# Reading an antibody interface on a small helix-turn-helix protein

The target is an HTH_XRE domain-containing protein from Propionibacteriaceae, or possibly one domain of it. Its helix-turn-helix fold is a compact bundle of short helices, typical of DNA-binding proteins. The binder is an antibody Fv, a heavy-chain and a light-chain variable domain. Everything reported here, structures and outcomes alike, was computed; nothing was measured.

Target sequence: MRLISPEALRQYMSFRHYSVRGLAARVGCSHSTIGFLIKGTRKNTKPEIACKIAEALDCPVDALFVAKVSHVSREVAA

Starting binder: VH: QVQLVQSGAEVRKPGASVKVSCKASGDSFSSHIYSWVRQAPGQGLEWMGSILVRLGLPAYAQKFQGRVTITADESTSTAYMELSSLRSEDTAIYYCAREDNDIKSLTSWGKGTLVTVSS VL: DIQMTQSPSTLSASIGDRVTITCRASEGDYLNVAWYQQKPGKAPKLLIYKDSNLASGAPSRFSGSGSGTDFTLTISSLQPDDFATYYCQQSITYPSTFGGGTKLEIK

Binder residues carry the prefix H: or L:, target residues carry none, and numbering runs sequentially along each chain.

## The site and the starting contacts

The site spans helical residues between Glu7 and Phe15, the loop from His17 to Ser19, and helical residues from Val20 to Lys39. It mixes greasy surface (Ala8, Tyr12, Phe15, Val20, Phe36, Ile38) with charge: Glu7 is negative, while Arg10, Arg21 and Lys39 are positive. In the starting model the heavy chain covered mainly the first helical stretch, and CDR-L1 reached toward Val20, Ser32 and Phe36. This design was the first running best.

## CDR-H2, CDR-H3 and the light-chain loops

The first mutant, H:Leu57→Ser + L:Asp29→Leu, was predicted to weaken binding, so the running best stood. H:Leu57, in CDR-H2, had lain against Gln11, Tyr12 and Phe15 and made a backbone hydrogen bond to Gln11. L:Asp29, in CDR-L1, had hydrogen-bonded to Ser32. The mutant's modelled pose was too uncertain to show what replaced these contacts. Serine probably offers too little greasy surface for Tyr12 and Phe15, but the two swaps cannot be separated.

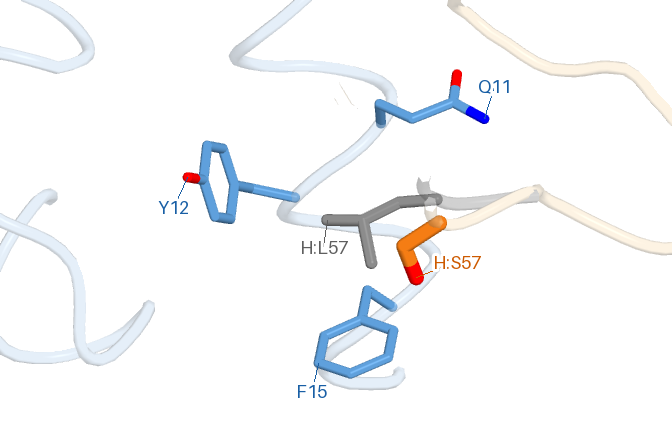
Close-up of H:Leu57→Ser laid onto the earlier design's pose, with the old side chain gray, the new one orange, and target residues Gln11, Tyr12 and Phe15 blue. These views use one predicted model apiece and draw its polar contacts as dashes; the text goes by what most predictions agree on, which may be fewer bonds.

The next mutant paired L:Asp29→Leu with L:Ile92→Leu and was predicted to weaken binding by a large margin; the running best was kept. L:Ile92, in CDR-L3, had sat against Ile38 and Lys39, while L:Asp29 again stood to lose its hydrogen bond to Ser32. No reliable pose emerged. A leucine side chain cannot hydrogen-bond, which may explain part of the loss, though the change at 92 came with it.

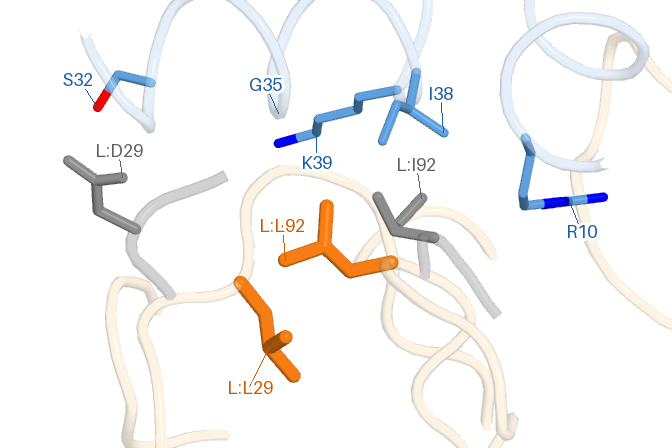
Close-up of L:Ile92→Leu and L:Asp29→Leu laid onto the earlier design's pose, near target residues Arg10, Ser32, Gly35, Ile38 and Lys39.

H:Glu99→Ser + L:Asn32→Arg was also predicted to weaken binding greatly, and neither swap was carried forward. In CDR-H3, H:Glu99 had formed a salt bridge with Arg10, despite lying near the like-charged Glu7. In CDR-L1, L:Asn32 had rested on Lys39. The new contacts could not be read from the model. Losing the negative charge opposite Arg10 is a plausible cause, but this mutant does not isolate it.

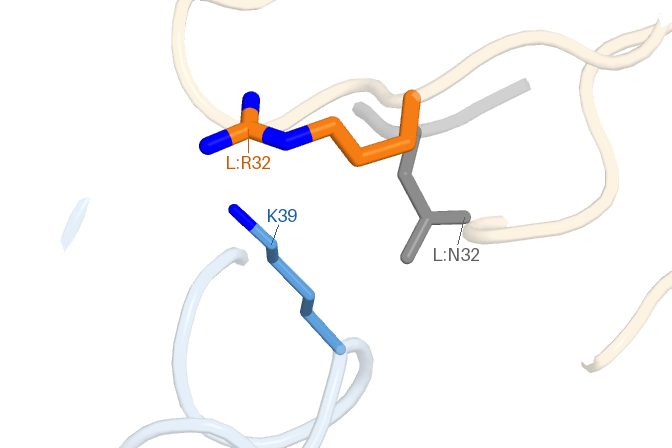
Close-up of L:Asn32→Arg, with target residue Lys39.

## CDR-H3 beside CDR-L3

H:Lys104→Arg + L:Ser91→Met was predicted to strengthen binding, and this mutant became the running best. H:Lys104, in CDR-H3, had paired with Glu7 and leaned on Lys39. The arginine kept the salt bridge to Glu7 and added side-chain hydrogen bonds to the backbone of Ile38 and Lys39, though it also came near the like-charged Arg10. In CDR-L3, L:Met91 retained the backbone hydrogen bond to Arg10 that serine had made. Elsewhere, H:Leu52 lost its contact with Glu7 and H:Arg54 its hydrogen bond to Ser5. Arginine's capacity for several hydrogen bonds may account for the gain, but methionine's share is unknown.

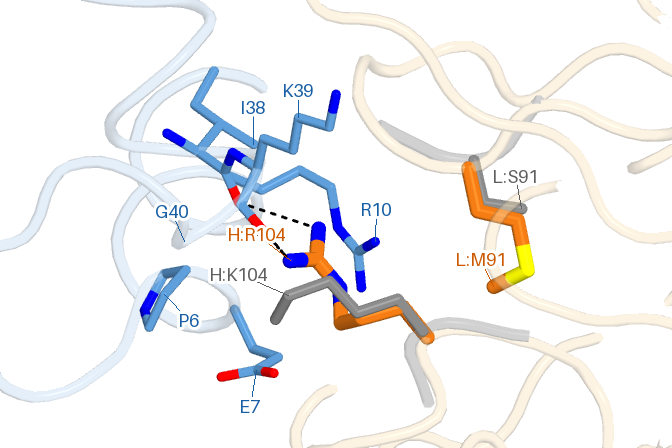
Close-up of H:Lys104→Arg and L:Ser91→Met, with target residues Pro6, Glu7, Arg10, Ile38, Lys39 and Gly40.

## CDR-H2 and CDR-L1

H:Ser50→Tyr + L:Glu27→Arg was predicted to weaken binding by a wide margin, leaving the running best in place. H:Ser50, in CDR-H2, had only grazed Gln11. L:Glu27, in CDR-L1, had formed a salt bridge with Arg21. The resulting pose was unreliable. Arginine at 27 would probably replace attraction to Arg21 with repulsion, although the bulkier tyrosine at 50 may have contributed too.

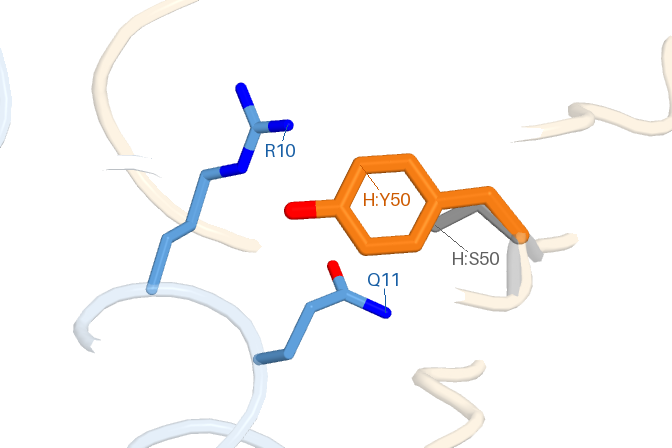
Close-up of H:Ser50→Tyr laid onto the earlier design's pose, with target residues Arg10 and Gln11.

H:Leu55→Trp + L:Tyr30→Ser was likewise predicted to weaken binding strongly, and the running best did not change. H:Leu55, in CDR-H2, had rested on Ala8, while L:Tyr30, in CDR-L1, had covered Val20, Gly35 and Phe36. What the new side chains did could not be modelled dependably. Serine is small and has no ring, so it likely left that greasy surface uncovered; the tryptophan's effect remains entangled with it.

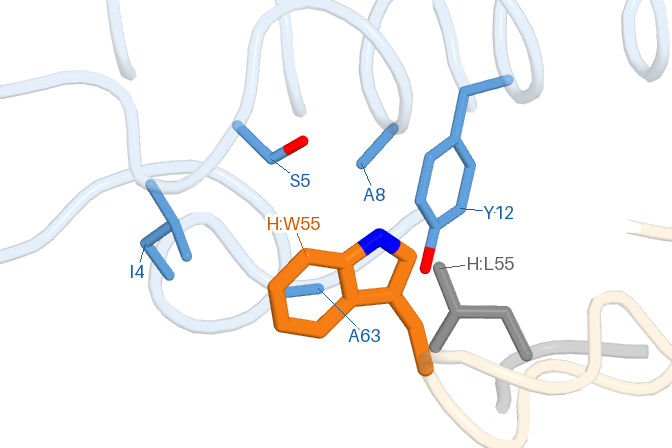
Close-up of H:Leu55→Trp, with target residues Ile4, Ser5, Ala8, Tyr12 and Ala63.

## CDR-L3 and its neighbours

With H:Ile33→Pro + L:Ile92→Phe, predicted binding was essentially unchanged, and the swaps were not adopted. H:Pro33, in CDR-H1, kept contact with Glu7 but lost Gln11. L:Phe92 held on to Ile38 and Lys39 and extended to Val20 and Gly35. H:Ser50 gained a backbone hydrogen bond to Gln11, and L:Tyr30 gained side-chain hydrogen bonds to His31 and the backbone of Ser32. In return, L:Tyr30 left Val20, L:Asn32 left Lys39, and L:Glu27 lost its salt bridge with Arg21. These gains and losses may simply have offset one another.

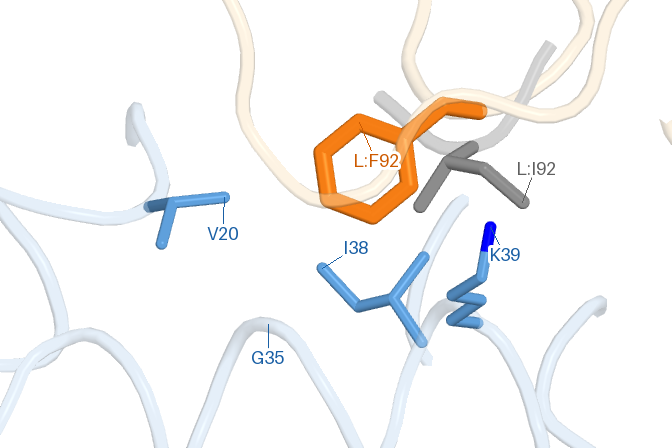
Close-up of L:Ile92→Phe, with target residues Val20, Gly35, Ile38 and Lys39.

L:Thr93→Phe + L:Tyr94→Trp was predicted to weaken binding, so the running best remained. Both positions are in CDR-L3. L:Phe93 touched Val20, just as threonine had. L:Tyr94 had hydrogen-bonded to Arg10 and Gln11 and lain against both and Ser14; tryptophan kept only Ser14. Elsewhere, L:Glu27 again lost its salt bridge, and H:Arg104 moved clear of Arg10 but gave up the backbone of Ile38. A backbone hydrogen bond from L:Leu31 to Lys39 and a contact between H:Arg104 and Pro6 were new. The added aromatic bulk apparently brought no new contact of its own to repay its size.

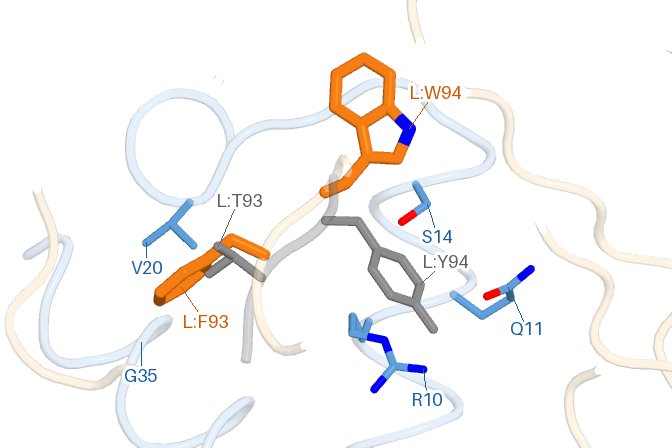
Close-up of L:Tyr94→Trp and L:Thr93→Phe, with target residues Arg10, Gln11, Ser14, Val20 and Gly35.

L:Gly28→Ser + L:Tyr94→Gly was predicted to strengthen binding and became the new running best. In CDR-L1, glycine 28 had made no lasting contact; L:Ser28 made a backbone hydrogen bond to Arg21. In CDR-L3, L:Gly94 gave up tyrosine's contacts with Arg10, Gln11 and Ser14, but its backbone now bonded to Ser14 and to the backbone of Tyr18. On the heavy chain, H:Ser50 and H:Tyr60 gained backbone hydrogen bonds to Gln11 and His17, and H:Ala59 met Ser14. The salt bridges H:Arg104–Glu7 and L:Glu27–Arg21 were lost, as was the close approach of H:Glu99 to Glu7. With no side chain at 94, the loop could probably come closer, though the swap at 28 shares any credit.

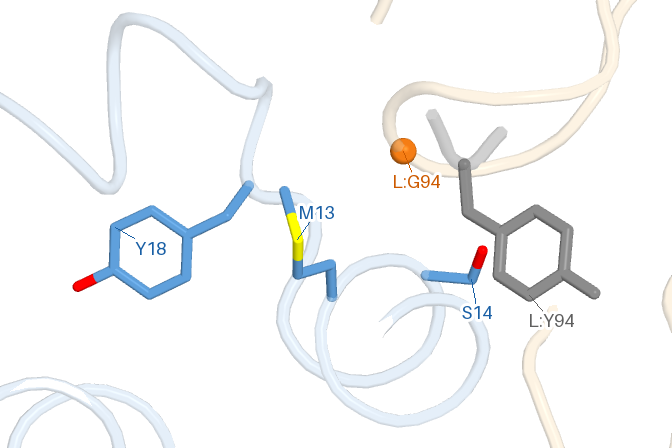
Close-up of L:Tyr94→Gly, with the old binder laid onto the new pose and target residues Met13, Ser14 and Tyr18 drawn.

H:Pro58→Val + L:Pro95→Ala was predicted to weaken binding severely, and the running best was retained. H:Pro58, in CDR-H2, had brushed Gln11 and Phe15; valine brushed only Phe15. L:Pro95, in CDR-L3, had rested on His17, and alanine kept no lasting contact. The whole pose shifted: H:Ile33 and H:Leu52 moved onto Phe15, while H:Leu52 left Ala8 and H:Ser50 lost its hydrogen bonds to Gln11. Both swaps removed a proline, whose rigid ring may help hold these loops in shape, but the model cannot say which mattered.

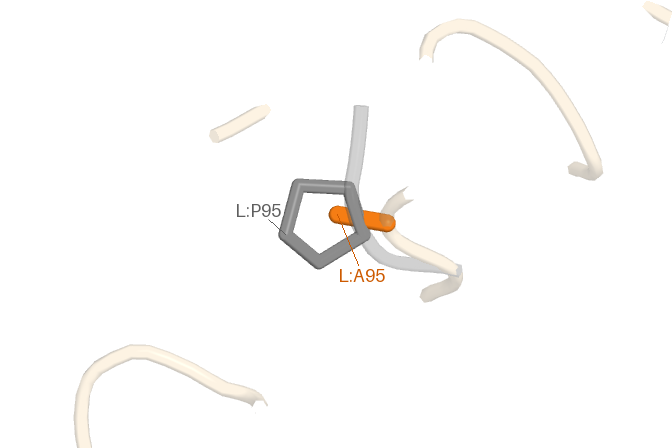
Close-up of L:Pro95→Ala, with the old binder laid onto the new pose and no target residue close enough to be drawn.

## CDR-H2 with CDR-L1

H:Leu52→Asn + L:Tyr30→Arg was predicted to weaken binding by a large margin and was set aside. H:Leu52, in CDR-H2, had covered Ala8 and Gln11. L:Tyr30 by now lay against Val20, His31, Ser32 and Gly35, with hydrogen bonds to His31 and the backbone of Ser32. The mutant gave no trustworthy pose. Arginine lacks the aromatic ring that had covered this surface, a likely handicap, but asparagine may also have cost something.

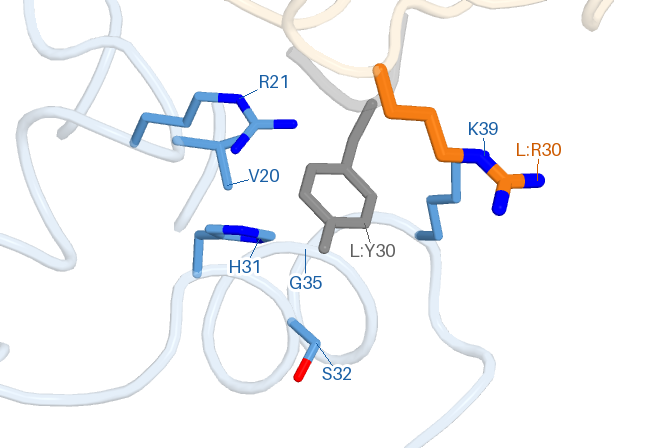
Close-up of L:Tyr30→Arg laid onto the earlier design's pose, with target residues Val20, Arg21, His31, Ser32, Gly35 and Lys39.

H:Leu55→Tyr + L:Ser28→Arg left predicted binding about level, and the running best stayed as it was. H:Tyr55 kept leucine's contacts with Ala8 and Tyr12 and added a side-chain hydrogen bond to the backbone of Ala63. L:Arg28 kept the backbone hydrogen bond to Arg21 but put a second positive charge beside it. That repulsion may have cancelled the benefit of the new hydrogen bond.

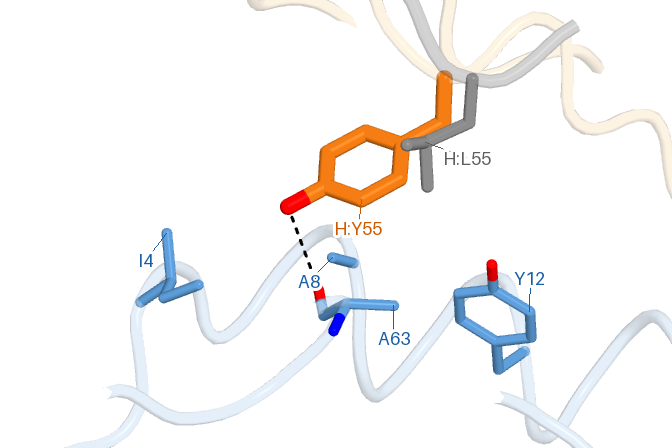
Close-up of H:Leu55→Tyr, with target residues Ile4, Ala8, Tyr12 and Ala63.

## CDR-L1 with CDR-L3 and CDR-H3

L:Asp29→Trp + L:Gly94→Asp was predicted to weaken binding greatly; the running best was unaffected. In this background L:Asp29 formed a salt bridge with Arg21, hydrogen-bonded to the backbone of Val20 and Arg21, and touched Ser19. L:Gly94 supplied the backbone bonds to Ser14 and Tyr18. The new arrangement could not be placed with any certainty. Tryptophan has no negative charge to offer Arg21, which may be costly, but the aspartate at 94 could have done harm as well.

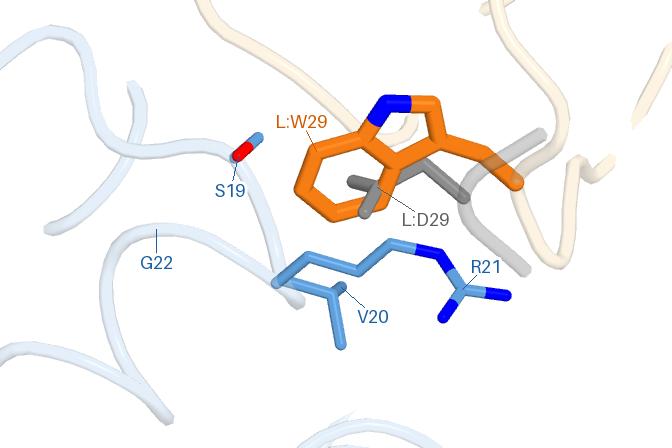
Close-up of L:Asp29→Trp laid onto the earlier design's pose, with target residues Ser19, Val20, Arg21 and Gly22.

H:Arg104→Ser + L:Asp29→Leu was also predicted to weaken binding by a wide margin, so neither swap was kept. H:Arg104 had lain on Lys39 and hydrogen-bonded to the backbone of Ile38 and Lys39, close to the like-charged Arg10. L:Asp29 had the same role as before. Again the pose was unreliable. Serine is probably too short to span to Lys39, though the loss of aspartate at 29 may matter as much.

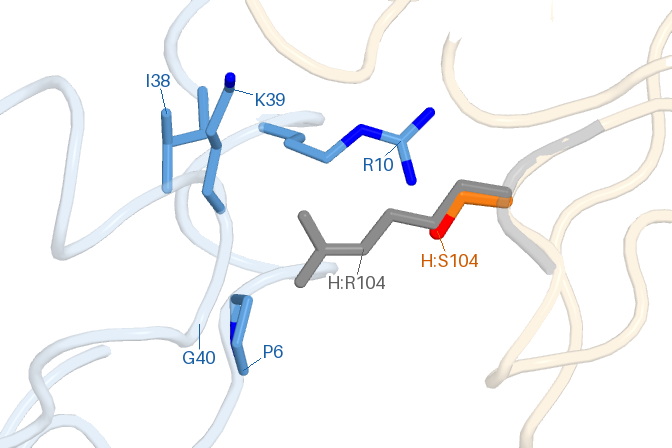
Close-up of H:Arg104→Ser laid onto the earlier design's pose, with target residues Pro6, Arg10, Ile38, Lys39 and Gly40.

H:Arg104→Tyr + L:Asn32→Arg brought no clear change in predicted binding, and the running best held. H:Tyr104 kept arginine's contact with Lys39 and its hydrogen bonds to the backbone of Ile38 and Lys39, without a charge near Arg10. L:Arg32 reached Lys39 and bonded to its backbone, but like charges then sat together. H:Asp102 gained a backbone hydrogen bond to Glu7 and L:Tyr30 touched Lys39, while H:Glu99 drew near Glu7. H:Leu55 left Ala8, and L:Asp1 lost a hydrogen bond to His17. Tyrosine, being long and polar, could apparently stand in for arginine.

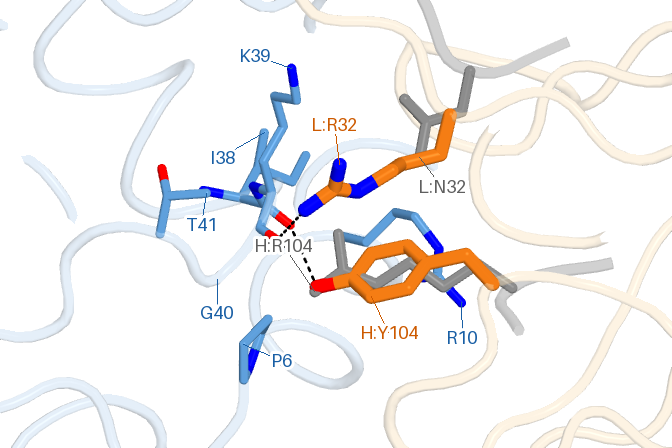
Close-up of H:Arg104→Tyr and L:Asn32→Arg, with target residues Pro6, Arg10, Ile38, Lys39, Gly40 and Thr41.

## The floor of CDR-H2

H:Leu52→Asp + L:Thr93→Gly was predicted to bind about as well as the running best, which was retained. H:Asp52 kept Gln11 but lost Ala8. L:Gly93 still grazed Tyr18 and Ser19, though no longer Val20. H:Arg104 regained its salt bridge with Glu7, H:Gln65 hydrogen-bonded to His17, and L:Pro95 met Ser14. Against that, H:Ser50 lost its backbone bond to Gln11, H:Asn101 left Glu7, and L:Tyr30 lost His31. The new polar contacts may have made up for the lost ones.

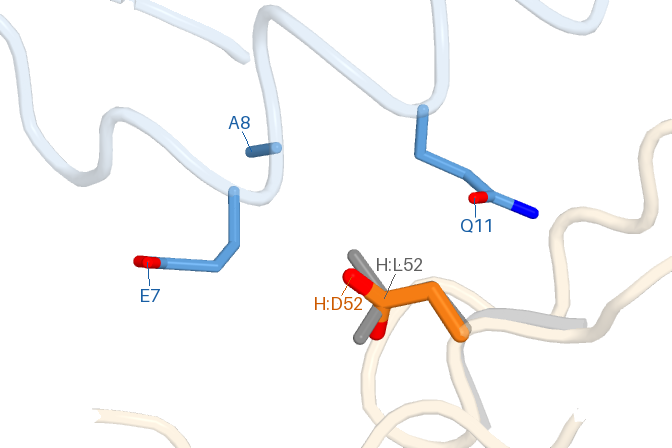
Close-up of H:Leu52→Asp, with target residues Glu7, Ala8 and Gln11.

H:Ile51→Pro + H:Leu57→Ile was predicted to weaken binding by a large margin, and the running best stood. H:Pro51 skimmed Gln11 much as isoleucine had. H:Ile57 kept the backbone hydrogen bond to Gln11 and its hold on Tyr12 and Phe15, losing only its side-chain contact with Gln11. H:Leu52 also came off Ala8. These modest changes do not explain so large a drop.

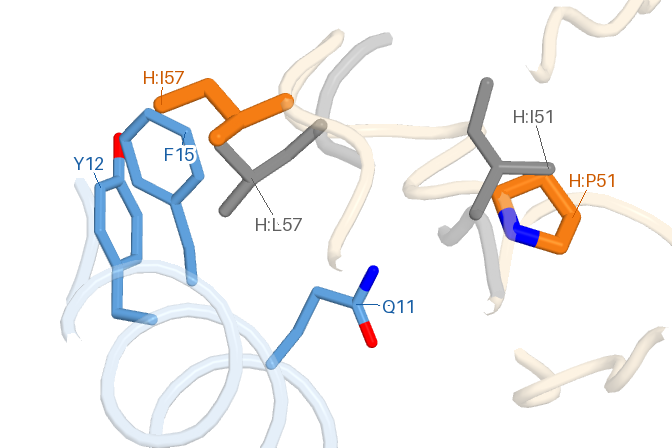
Close-up of H:Leu57→Ile and H:Ile51→Pro, with target residues Gln11, Tyr12 and Phe15.

## The tip of CDR-L1

L:Tyr30→Phe + L:Asn32→Asp was predicted to strengthen binding by a large margin, and the mutant became the running best. L:Phe30 gave up tyrosine's hydrogen bonds to His31 and the backbone of Ser32. It lay instead against Val20, Ser32, Gly35, Phe36 and Lys39, with a backbone hydrogen bond to Lys39. L:Asp32, like asparagine, only grazed Lys39. H:Asp102 gained a backbone hydrogen bond to Glu7 despite their like charges, and H:Arg104 touched Arg10 but lost the backbone of Ile38. H:Leu55 left Ala8, and L:Asp1 lost His17. An all-carbon ring probably suits the greasy surface around Val20 and Phe36, though the new negative charge near Lys39 may also have helped.

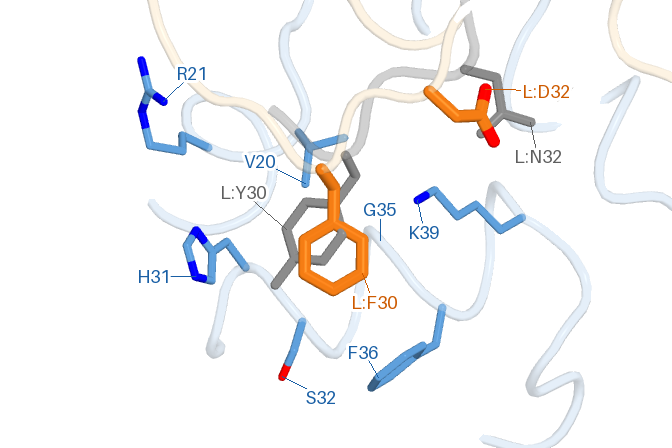
Close-up of L:Tyr30→Phe and L:Asn32→Asp, with target residues Val20, Arg21, His31, Ser32, Gly35, Phe36 and Lys39.

## The final design

The overall best was this last mutant, predicted to bind far more strongly than the start. It carries H:Lys104→Arg, L:Ser91→Met, L:Gly28→Ser, L:Tyr94→Gly, L:Tyr30→Phe and L:Asn32→Asp.

Final binder: VH: QVQLVQSGAEVRKPGASVKVSCKASGDSFSSHIYSWVRQAPGQGLEWMGSILVRLGLPAYAQKFQGRVTITADESTSTAYMELSSLRSEDTAIYYCAREDNDIRSLTSWGKGTLVTVSS VL: DIQMTQSPSTLSASIGDRVTITCRASESDFLDVAWYQQKPGKAPKLLIYKDSNLASGAPSRFSGSGSGTDFTLTISSLQPDDFATYYCQQMITGPSTFGGGTKLEIK

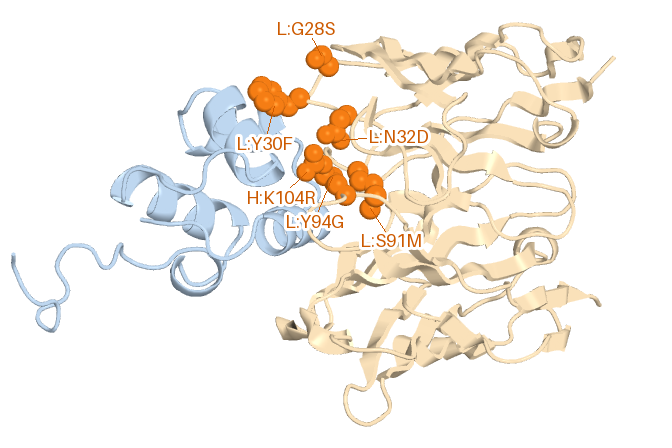
The whole final complex, with the target pale blue, the binder pale orange, and the side chains that differ from the start shown as orange spheres.

## What this target wants from a binder

The predictions favor an aromatic, largely greasy side chain at L:30, against Val20, Gly35 and Phe36. Phenylalanine appeared in the strongest mutant, while serine and arginine appeared in poor ones, always alongside another swap. They also favor keeping aspartate at L:29, where it can meet Arg21 and the backbone of Val20; every mutant with leucine or tryptophan there was predicted to be weaker.

At L:94, glycine looks best, letting the backbone approach Ser14 and Tyr18; tryptophan and aspartate both came with losses. At H:104 the models favor a long side chain able to hydrogen-bond near Ile38 and Lys39. Arginine and tyrosine both served, whereas serine came with a large loss.

On the heavy chain, leucine at H:57 is the safest choice over Tyr12 and Phe15, although neither replacement was tested alone. Glutamate at H:99, facing Arg10, also seems worth keeping, on the evidence of a single paired mutant. H:55 accepted tyrosine and H:52 accepted aspartate without clear predicted cost, so these positions look more forgiving, if not open to everything.

What to avoid follows from the same models: positive charge at L:27 facing Arg21, extra bulk at L:94, and casual replacement of the prolines at H:58 and L:95. Each of these cautions rests on paired swaps, so single-swap mutants would be the clearest way to test them.